# Fitting a minibinder to a copper-binding helical bundle

The surface this binder covers is a long helical face of a four-helix bundle copper-binding protein from Pseudomonadota. It mixes small residues, exposed hydrophobic side chains and acidic groups. Every structure and binding verdict here comes from prediction, not measurement.

Target sequence: MPGVRQTAALQGCIVDCLECYSLCKQEAMNRCLEAGGPHVRPDHFRLMDDCAGICRTAADFMLSSSSFYPKVCAVCAEICDACAQSCEDIGGMDDCARACRGCAQSCRRLELPPSRGQRFG

Starting binder, 77 residues: NSLEEFRKAFKKLKKLQREFNEVMENPKSPGANEKLEEIEKEMIENLKKAGVSPEIVKKIKEMFEKLKKELKEAQSQ

Predicted structure:
């Protein structure tokens, strides 16, 4: 059942990417802009924007069955971890940090082909 | 879609994702196909509530149809 496991892992990662994209976009454009101060510092705000963009792109590549989605997922995981760390450092952004960390973990499962016999969780 | 509705919808989607993973760990178990159909219906409903575009929702539905076909073929062998 390798095809079933691969399709299931893709769907899980797509959902995580869509959540992360939507949260980062909504938090940046609403809560961060309204709060000001550290929430709109260029390094944090760029990471939020970068994270939203790469998560949407990763979802598109996975939905298109692009042979490049493992590479896009690798970049997505790195950006999501950086964004999650930035959210954790600022505080008050627990939902976004959690979504970014979860998305990074899901993307890492897809950046390398699964070995035969492994299960996705 | 308010921010609260979005958060509720994605909380439900995360729960559904866990249930989906459980089904896929034992895809030949009794009732797996029926549970997968229930999960798909609820996931599509909550993606729409979360404001996910109709184009993306359509692609996710197509992915579920492919998965269901692959599952039935594997169960027939």
């Amino acid at each position: 059942m390798p095809g079933v496991r691969q399709t299931a892992a893709l769907q899980g990662c797509i959902v995580d990417c869509l959540e992360c994209y939507s949260l980062c976009k909504q938090e940046a454009m609403n809560r961060c802009l309204e709060a000001g101060g550290p929430h709109v510092r260029p390094d944090h705000f760029r990471l939020m924007d970068d994270c939203a963009g790469i998560c949407r792109t990763a979802a598109d590549f996975m939905l298109s069955s692009s042979s490049f989605y493992p590479k896009v997922c690798a970049v997505c995981a790195e950006i999501c971890d950086a964004c999650a760390q930035s959210c954790e450092d600022i505080g008050g952004m627990d939902d976004c940090a959690r979504a970014c960390r979860g998305c990074a973990q899901s993307c890492r499962r897809l950046e390398l082909p699964p070995s035969r016999g492994q299960r996705f969780g | 879609n308010s921010l609260e509705e979005f958060r509720k919808a994605f909380k439900k989607l995360k729960k559904l994702q866990r249930e989906f993973n459980e089904v896929m760990e034992n895809p030949k178990s009794p009732g797996a196909n029926e549970k997968l159909e229930e999960i798909e219906k609820e996931m599509i409903e909550n993606l729409k509530k979360a404001g996910v575009s109709p184009e993306i929702v359509k692609k996710i539905k197509e992915m579920f149809e492919k998965l269901k076909k692959e599952l039935k073929e594997a169960q027939s062998q």

The binder meets the target mainly through its first and third helices. Each trial alters the working design, the best binder so far, and replacements carry forward only where stated.

## 1. L67E

Binder Leu67, in the third helix, rests against target Thr7. Does L67E improve affinity?

Prediction: No, modelled affinity is steady. Glutamate still meets Thr7, whose polar character may let it accept either neighbour.

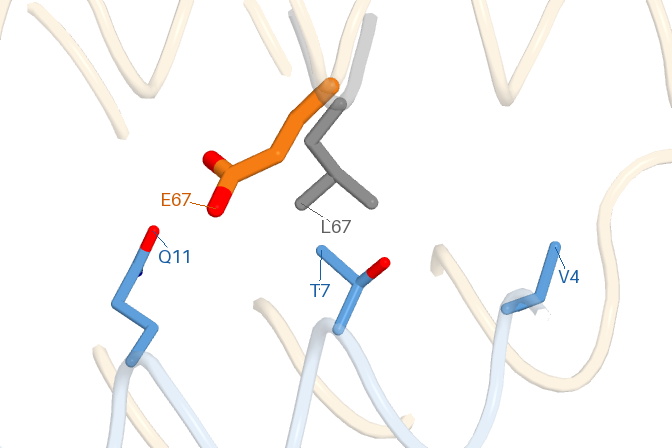
L67E near target Thr7 and Gln11, with the old side chain gray, the new one orange and target residues blue. Each close-up shows one of several predicted models, with close polar atoms joined by dashes; some don't hold up in repeat predictions, and the text doesn't count them.

## 2. F20P

Binder Phe20, in the first helix, covers target Ala8 and Gln11. Is F20P a gain or a loss?

Prediction: Seemingly a loss, and the variant cannot be placed reliably on the target. Proline lacks a backbone amide hydrogen and probably disrupts the helix.

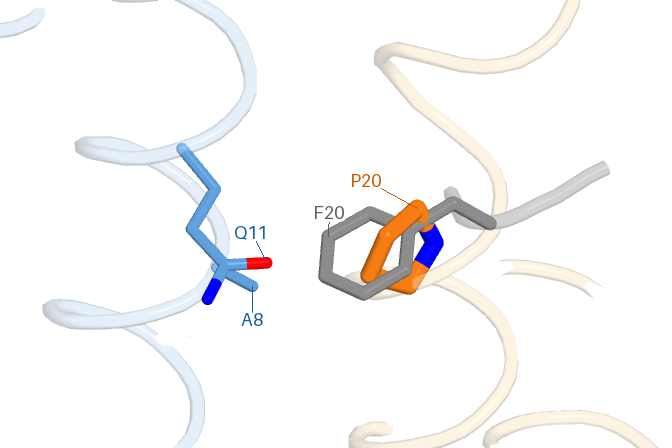
F20P near target Ala8 and Gln11, with the variant laid onto the earlier pose.

## 3. M24A

Binder Met24, late in the first helix, touches target Ala8. Would one expect M24A to weaken binding?

Prediction: No, far better binding is expected, and M24A joins the working design. Alanine sits against target Val4 and Arg5, while binder Gln17 gains a hydrogen bond to the backbone of target Ala8. Less bulk probably lets the helix settle more snugly.

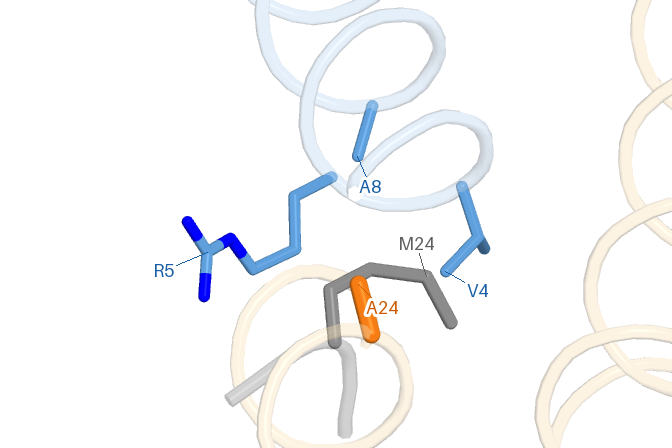
M24A near target Val4, Arg5 and Ala8.

## 4. Q17L and A24L

Besides that hydrogen bond, binder Gln17 touches target Gly12, while Ala24 meets target Val4 and Arg5. Do Q17L and A24L improve affinity?

Prediction: No, computed affinity drops sharply. Leu17 touches target Gln11, but Leu24 finds no stable partner and binder Phe20 loses its contacts. The missing hydrogen bond, the added bulk or both may be responsible.

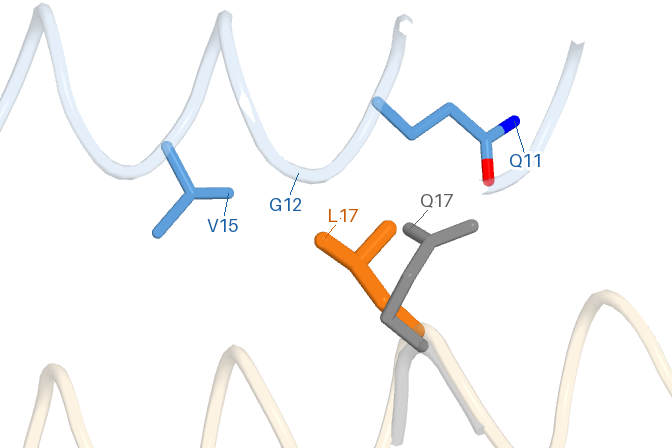
Q17L near target Gln11, Gly12 and Val15, with the old binder laid onto the new pose.

## 5. L71F

Binder Leu71, in the third helix, only grazes target Val4. Does L71F help or hurt?

Prediction: It seems to hurt. Phenylalanine reaches Val4, but binder Ala24 loses target Val4 and Arg5, suggesting that the ring displaces a better arrangement.

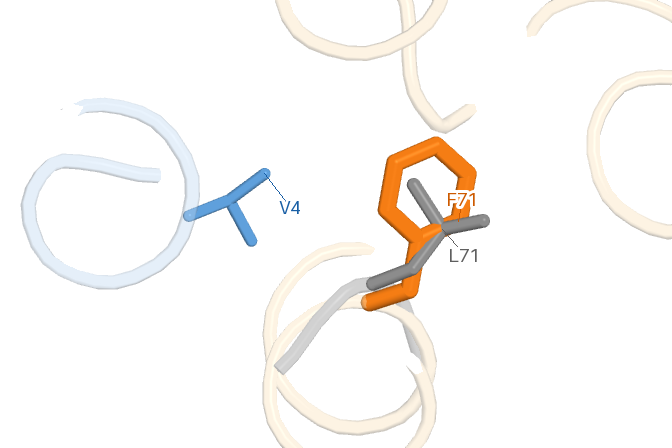
L71F beside target Val4.

## 6. K14R and M63E

Binder Lys14 forms salt bridges with target Asp16 and Glu19, and Met63 lies across target Thr7, Leu10, Gln11 and Ile14. Should K14R with M63E bind less well?

Prediction: Yes, much weaker binding is anticipated. Arg14 keeps only the Glu19 bridge and nears the like-charged target Arg98, while Glu63 makes scant contact. Either repulsion or lost packing could contribute.

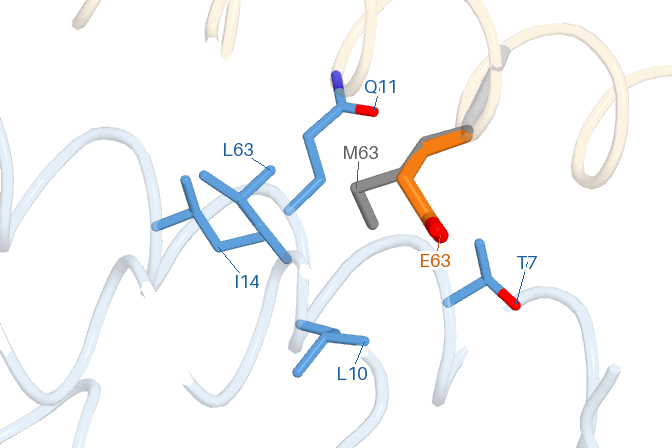
M63E near target Thr7, Leu10, Gln11 and Ile14.

## 7. N21L

Binder Asn21, in the first helix, brushes target Ala8. Does N21L raise affinity?

Prediction: No, predicted affinity drops. Leucine packs against Ala8 and nothing else is lost, so the contacts do not explain this result.

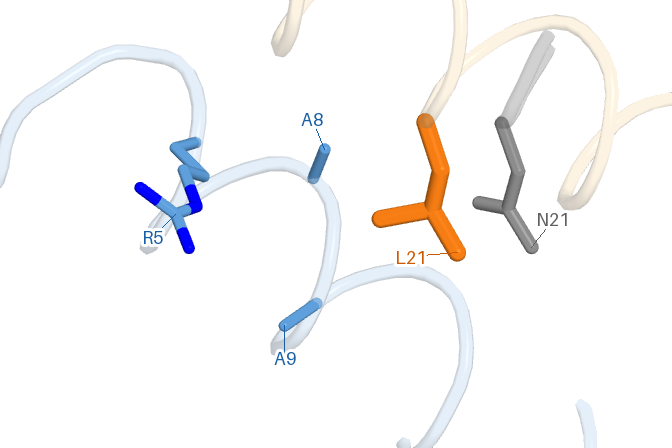
N21L near target Arg5, Ala8 and Ala9.

## 8. M63R

Binder Met63 spans target Thr7, Leu10, Gln11 and Ile14 from the third helix. Is M63R a gain or a loss?

Prediction: Seemingly neither. Arginine retains Leu10 and Ile14 and hydrogen-bonds to the Thr7 backbone. Its long hydrocarbon stem probably stands in for methionine.

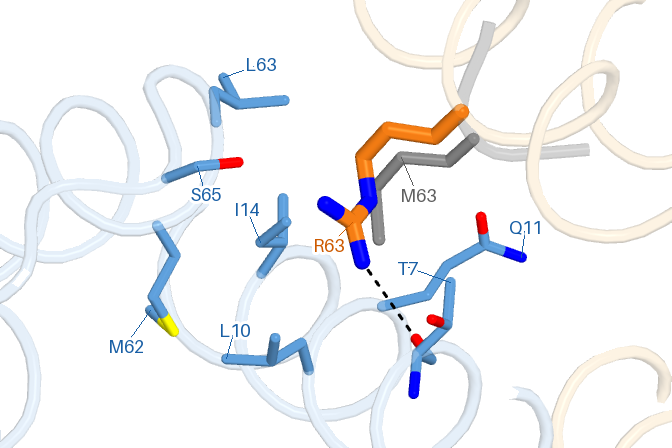
M63R near target Thr7, Leu10 and Ile14.

## 9. R7Y and I60R

Binder Arg7 pairs with target Asp95, close to target Arg31, while Ile60 skims target Gln11, Leu18 and Leu63. Would one anticipate weaker binding from R7Y with I60R?

Prediction: Yes, far weaker binding is anticipated. Tyr7 trades the salt bridge for contact with target Leu23. Arg60 touches Leu63 and hydrogen-bonds to Gln11, which binder Phe64 no longer meets. The cost may lie in the lost bridge, a charge crowded among hydrophobic residues, or both.

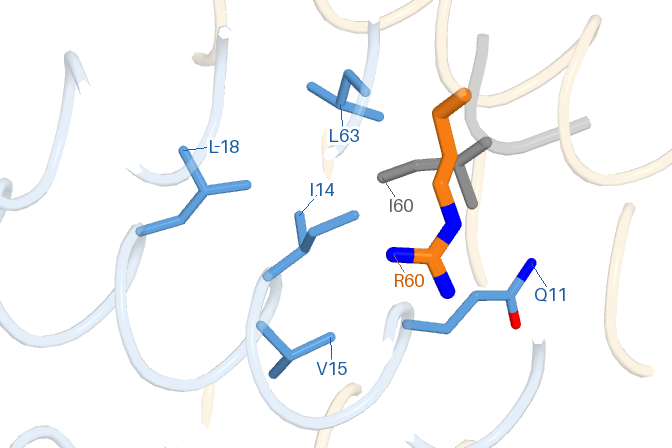
I60R near target Gln11, Leu18 and Leu63.

## 10. F6I

Binder Phe6, early in the first helix, lies against target Glu19, Ser22 and Leu23. Does F6I improve affinity?

Prediction: Yes, modelled affinity improves, and F6I is kept. Ile6 and binder Leu3 both now meet target Gln26. A smaller aliphatic side chain may suit this largely polar patch better than a ring.

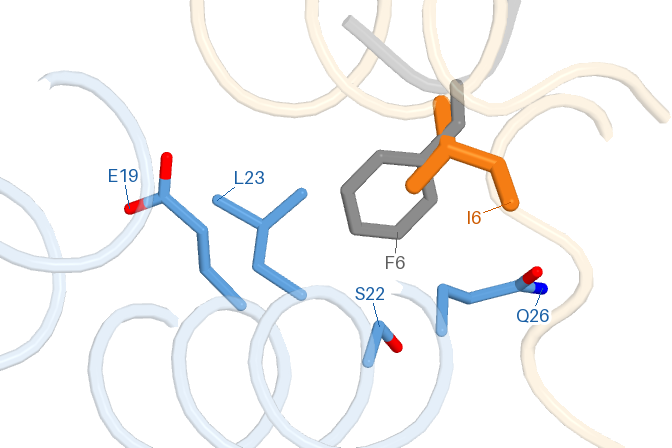
F6I near target Glu19, Ser22, Leu23 and Gln26.

## 11. I60L

Binder Ile60 hardly reaches target Gln11, Leu18 and Leu63. Does I60L come out ahead or behind?

Prediction: Apparently a wash. Leucine settles against Leu63, but its similar size and chemistry probably leave little to gain.

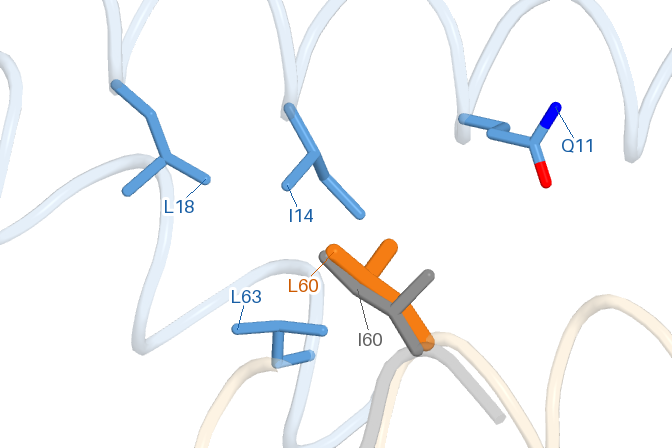
I60L near target Gln11, Leu18 and Leu63.

## 12. K59F and M63T

In the third helix, binder Lys59 leans on target Leu63, and Met63 on target Leu10, Gln11 and Ile14. Should K59F with M63T weaken binding?

Prediction: Yes, much weaker binding is expected. Phe59 keeps the Leu63 contact, but Thr63 only grazes target Thr7 and Gln11. Threonine looks too short, although its effect cannot be separated from that of K59F.

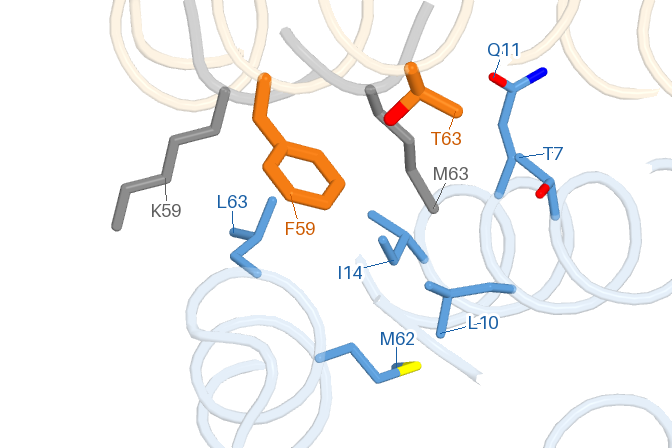
M63T and K59F near target Leu10, Ile14 and Leu63.

## 13. A24L and E70F

Binder Ala24 meets target Val4 and Arg5. Binder Glu70 touches target Gly3 and Val4 and hydrogen-bonds to Thr7. Do A24L and E70F raise affinity?

Prediction: No, computed affinity falls. Leu24 shifts to Thr7, Phe70 keeps only Val4, and binder Gln17 loses its hydrogen bonds to target Ala8 and Gln11. The lost polar contacts plausibly matter, though neither replacement is tested alone.

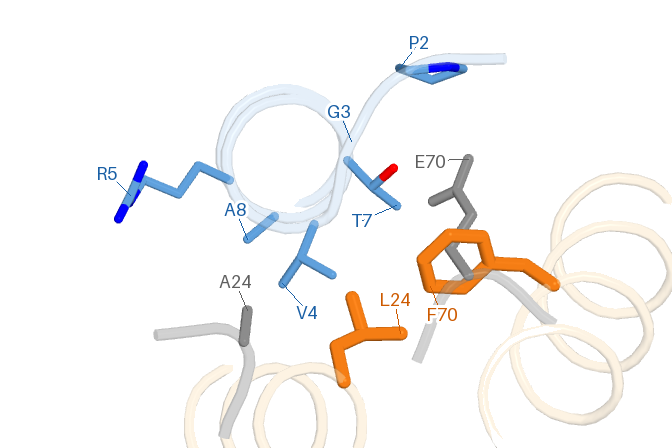
E70F and A24L near target Val4, Arg5 and Thr7.

## 14. K14W

Binder Lys14, midway along the first helix, pairs with target Glu19. Is K14W a gain or a loss?

Prediction: Seemingly a large loss. Tryptophan finds no lasting contact, and binder Gln17 lets go of target Gln11. This acidic patch appears to need a positive partner, which a bulky neutral ring cannot supply.

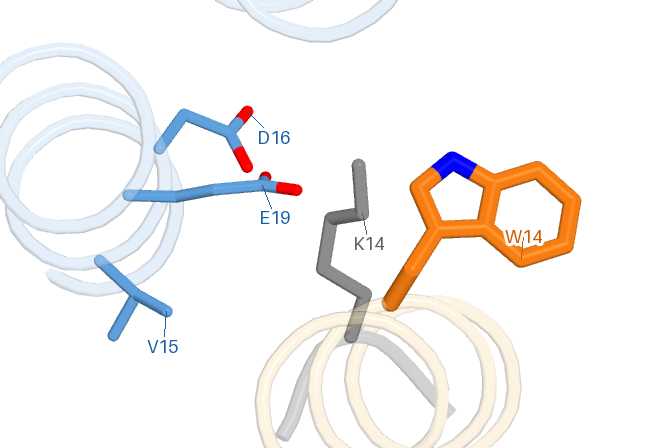
K14W near target Val15, Asp16 and Glu19.

## 15. I6L

Binder Ile6 rests on target Gln26. Would one expect I6L to bind less well?

Prediction: No, comparable binding is anticipated. Leucine adds target Ser22 while binder Leu3 loses Gln26, perhaps an even exchange.

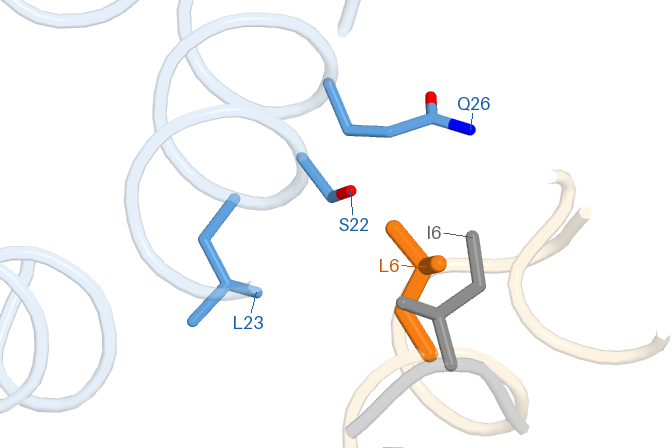
I6L near target Ser22, Leu23 and Gln26.

## 16. R7K and F20L

Binder Arg7 forms a salt bridge with target Asp95, and Phe20 touches target Ala8. Do R7K and F20L improve affinity?

Prediction: Yes, predicted affinity improves, and both enter the working design. Lys7 bridges target Glu27 as well as Asp95 and touches Leu23, though the like-charged target Arg31 is close. Leu20 keeps Ala8, which binder Leu67 now also meets. The extra bridge, the trimmer side chain at position 20 or both may help.

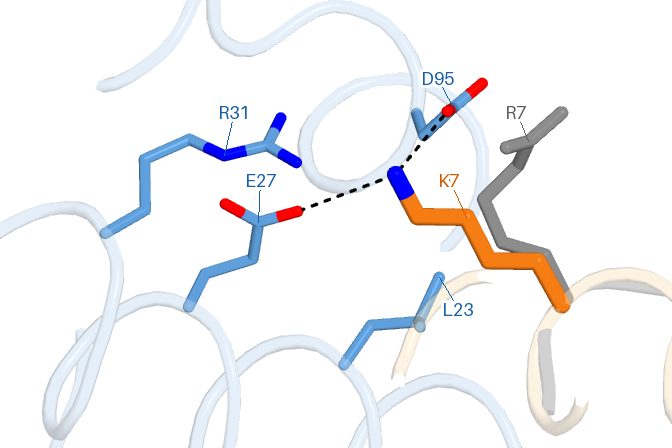
R7K near target Leu23, Glu27, Arg31 and Asp95.

## 17. I6L and V52Q

Binder Ile6 now only brushes target Ser22 and Gln26, while Val52, in a loop, touches target Leu18. Do I6L and V52Q help or hurt?

Prediction: Seemingly neither. Leu6 packs against target Ser22, Leu23 and Gln26, and Gln52 exchanges Leu18 for a hydrogen bond to Ser22. Gains and losses may cancel.

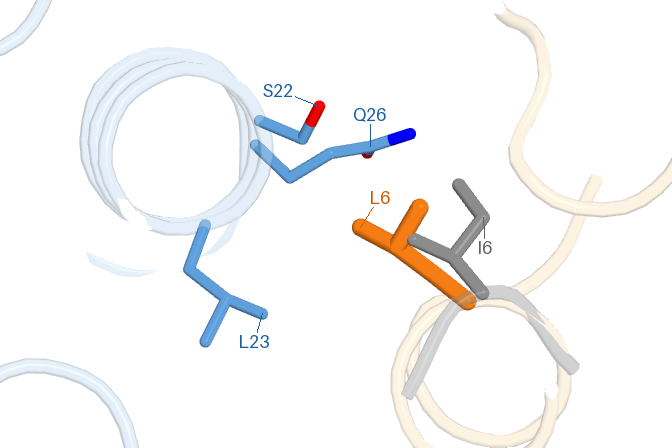
I6L beside target Ser22, Leu23 and Gln26.

## 18. L67I

Binder Leu67 lies against target Thr7 and Ala8. Should L67I weaken binding?

Prediction: No, similar binding is expected. Isoleucine keeps only Thr7, but binder Leu71 picks up target Val4, possibly compensating.

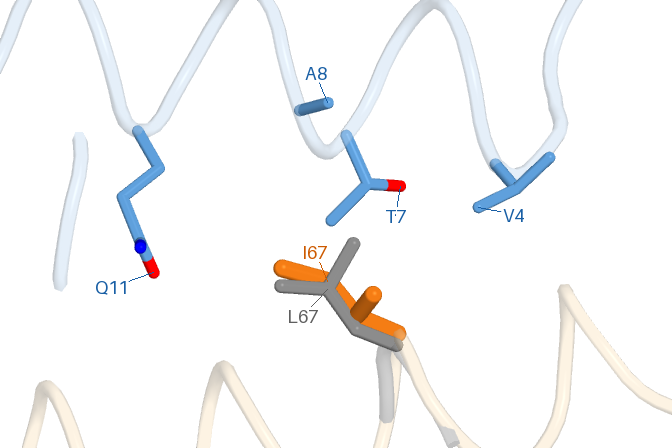
L67I near target Val4, Thr7 and Ala8.

## 19. I6V

Binder Ile6 makes only glancing contact with target Ser22 and Gln26. Does I6V improve affinity?

Prediction: No, modelled affinity holds steady. Valine skims the same residues, so the missing carbon probably contributes little.

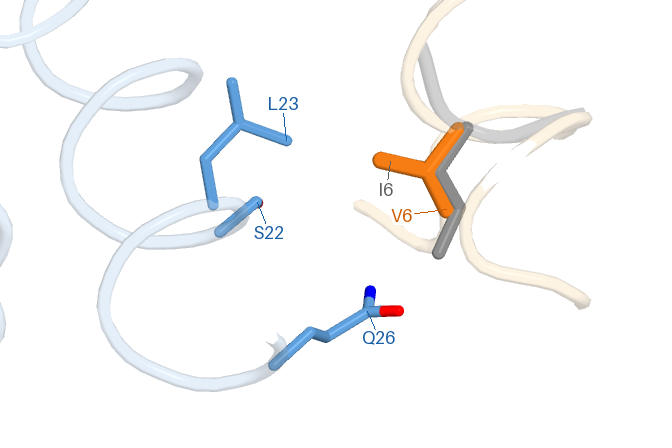
I6V near target Ser22, Leu23 and Gln26.

## The resulting design

The best design carries F6I, R7K, F20L and M24A, and is predicted to bind far better than the start.

Final sequence: NSLEEIKKAFKKLKKLQRELNEVAENPKSPGANEKLEEIEKEMIENLKKAGVSPEIVKKIKEMFEKLKKELKEAQSQ

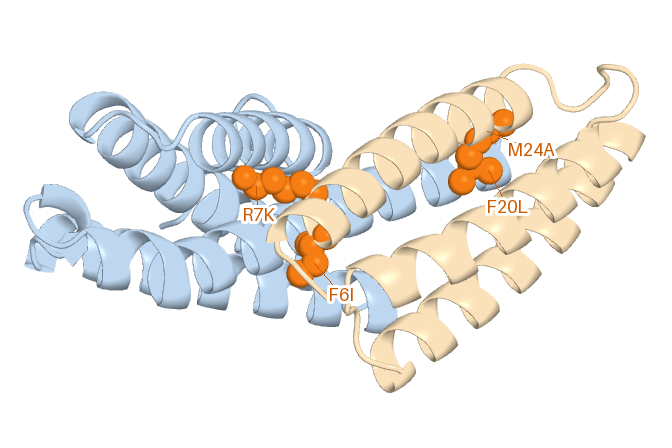
The final complex, with the target pale blue, the binder pale orange and side chains that differ from the start as orange spheres.

## What this target wants

On the binder's first helix, the predictions favor lysines facing acidic groups: Lys7 toward target Glu27 and Asp95, and Lys14 toward target Asp16 and Glu19. They also favor modest bulk, most clearly Ala24 against target Val4 and Arg5. Position 6 prefers isoleucine to phenylalanine, with leucine or valine about as good. In the best design, Leu20 covers target Ala8, and Gln17 hydrogen-bonds to that residue's backbone and to target Gln11.

On the third helix, the predictions favor a long side chain at position 63, methionine or arginine, that reaches target Leu10 and Ile14. Glu70 supplies a hydrogen bond to target Thr7. Position 67 tolerates glutamate or isoleucine, and position 60 accepts leucine.

The single replacements argue against proline at binder position 20, tryptophan at 14, leucine at 21 and phenylalanine at 71. With less certainty, the paired ones argue against leucine at 24, glutamate or threonine at 63, arginine at 60, and giving up the polar contacts at 7, 17 and 70.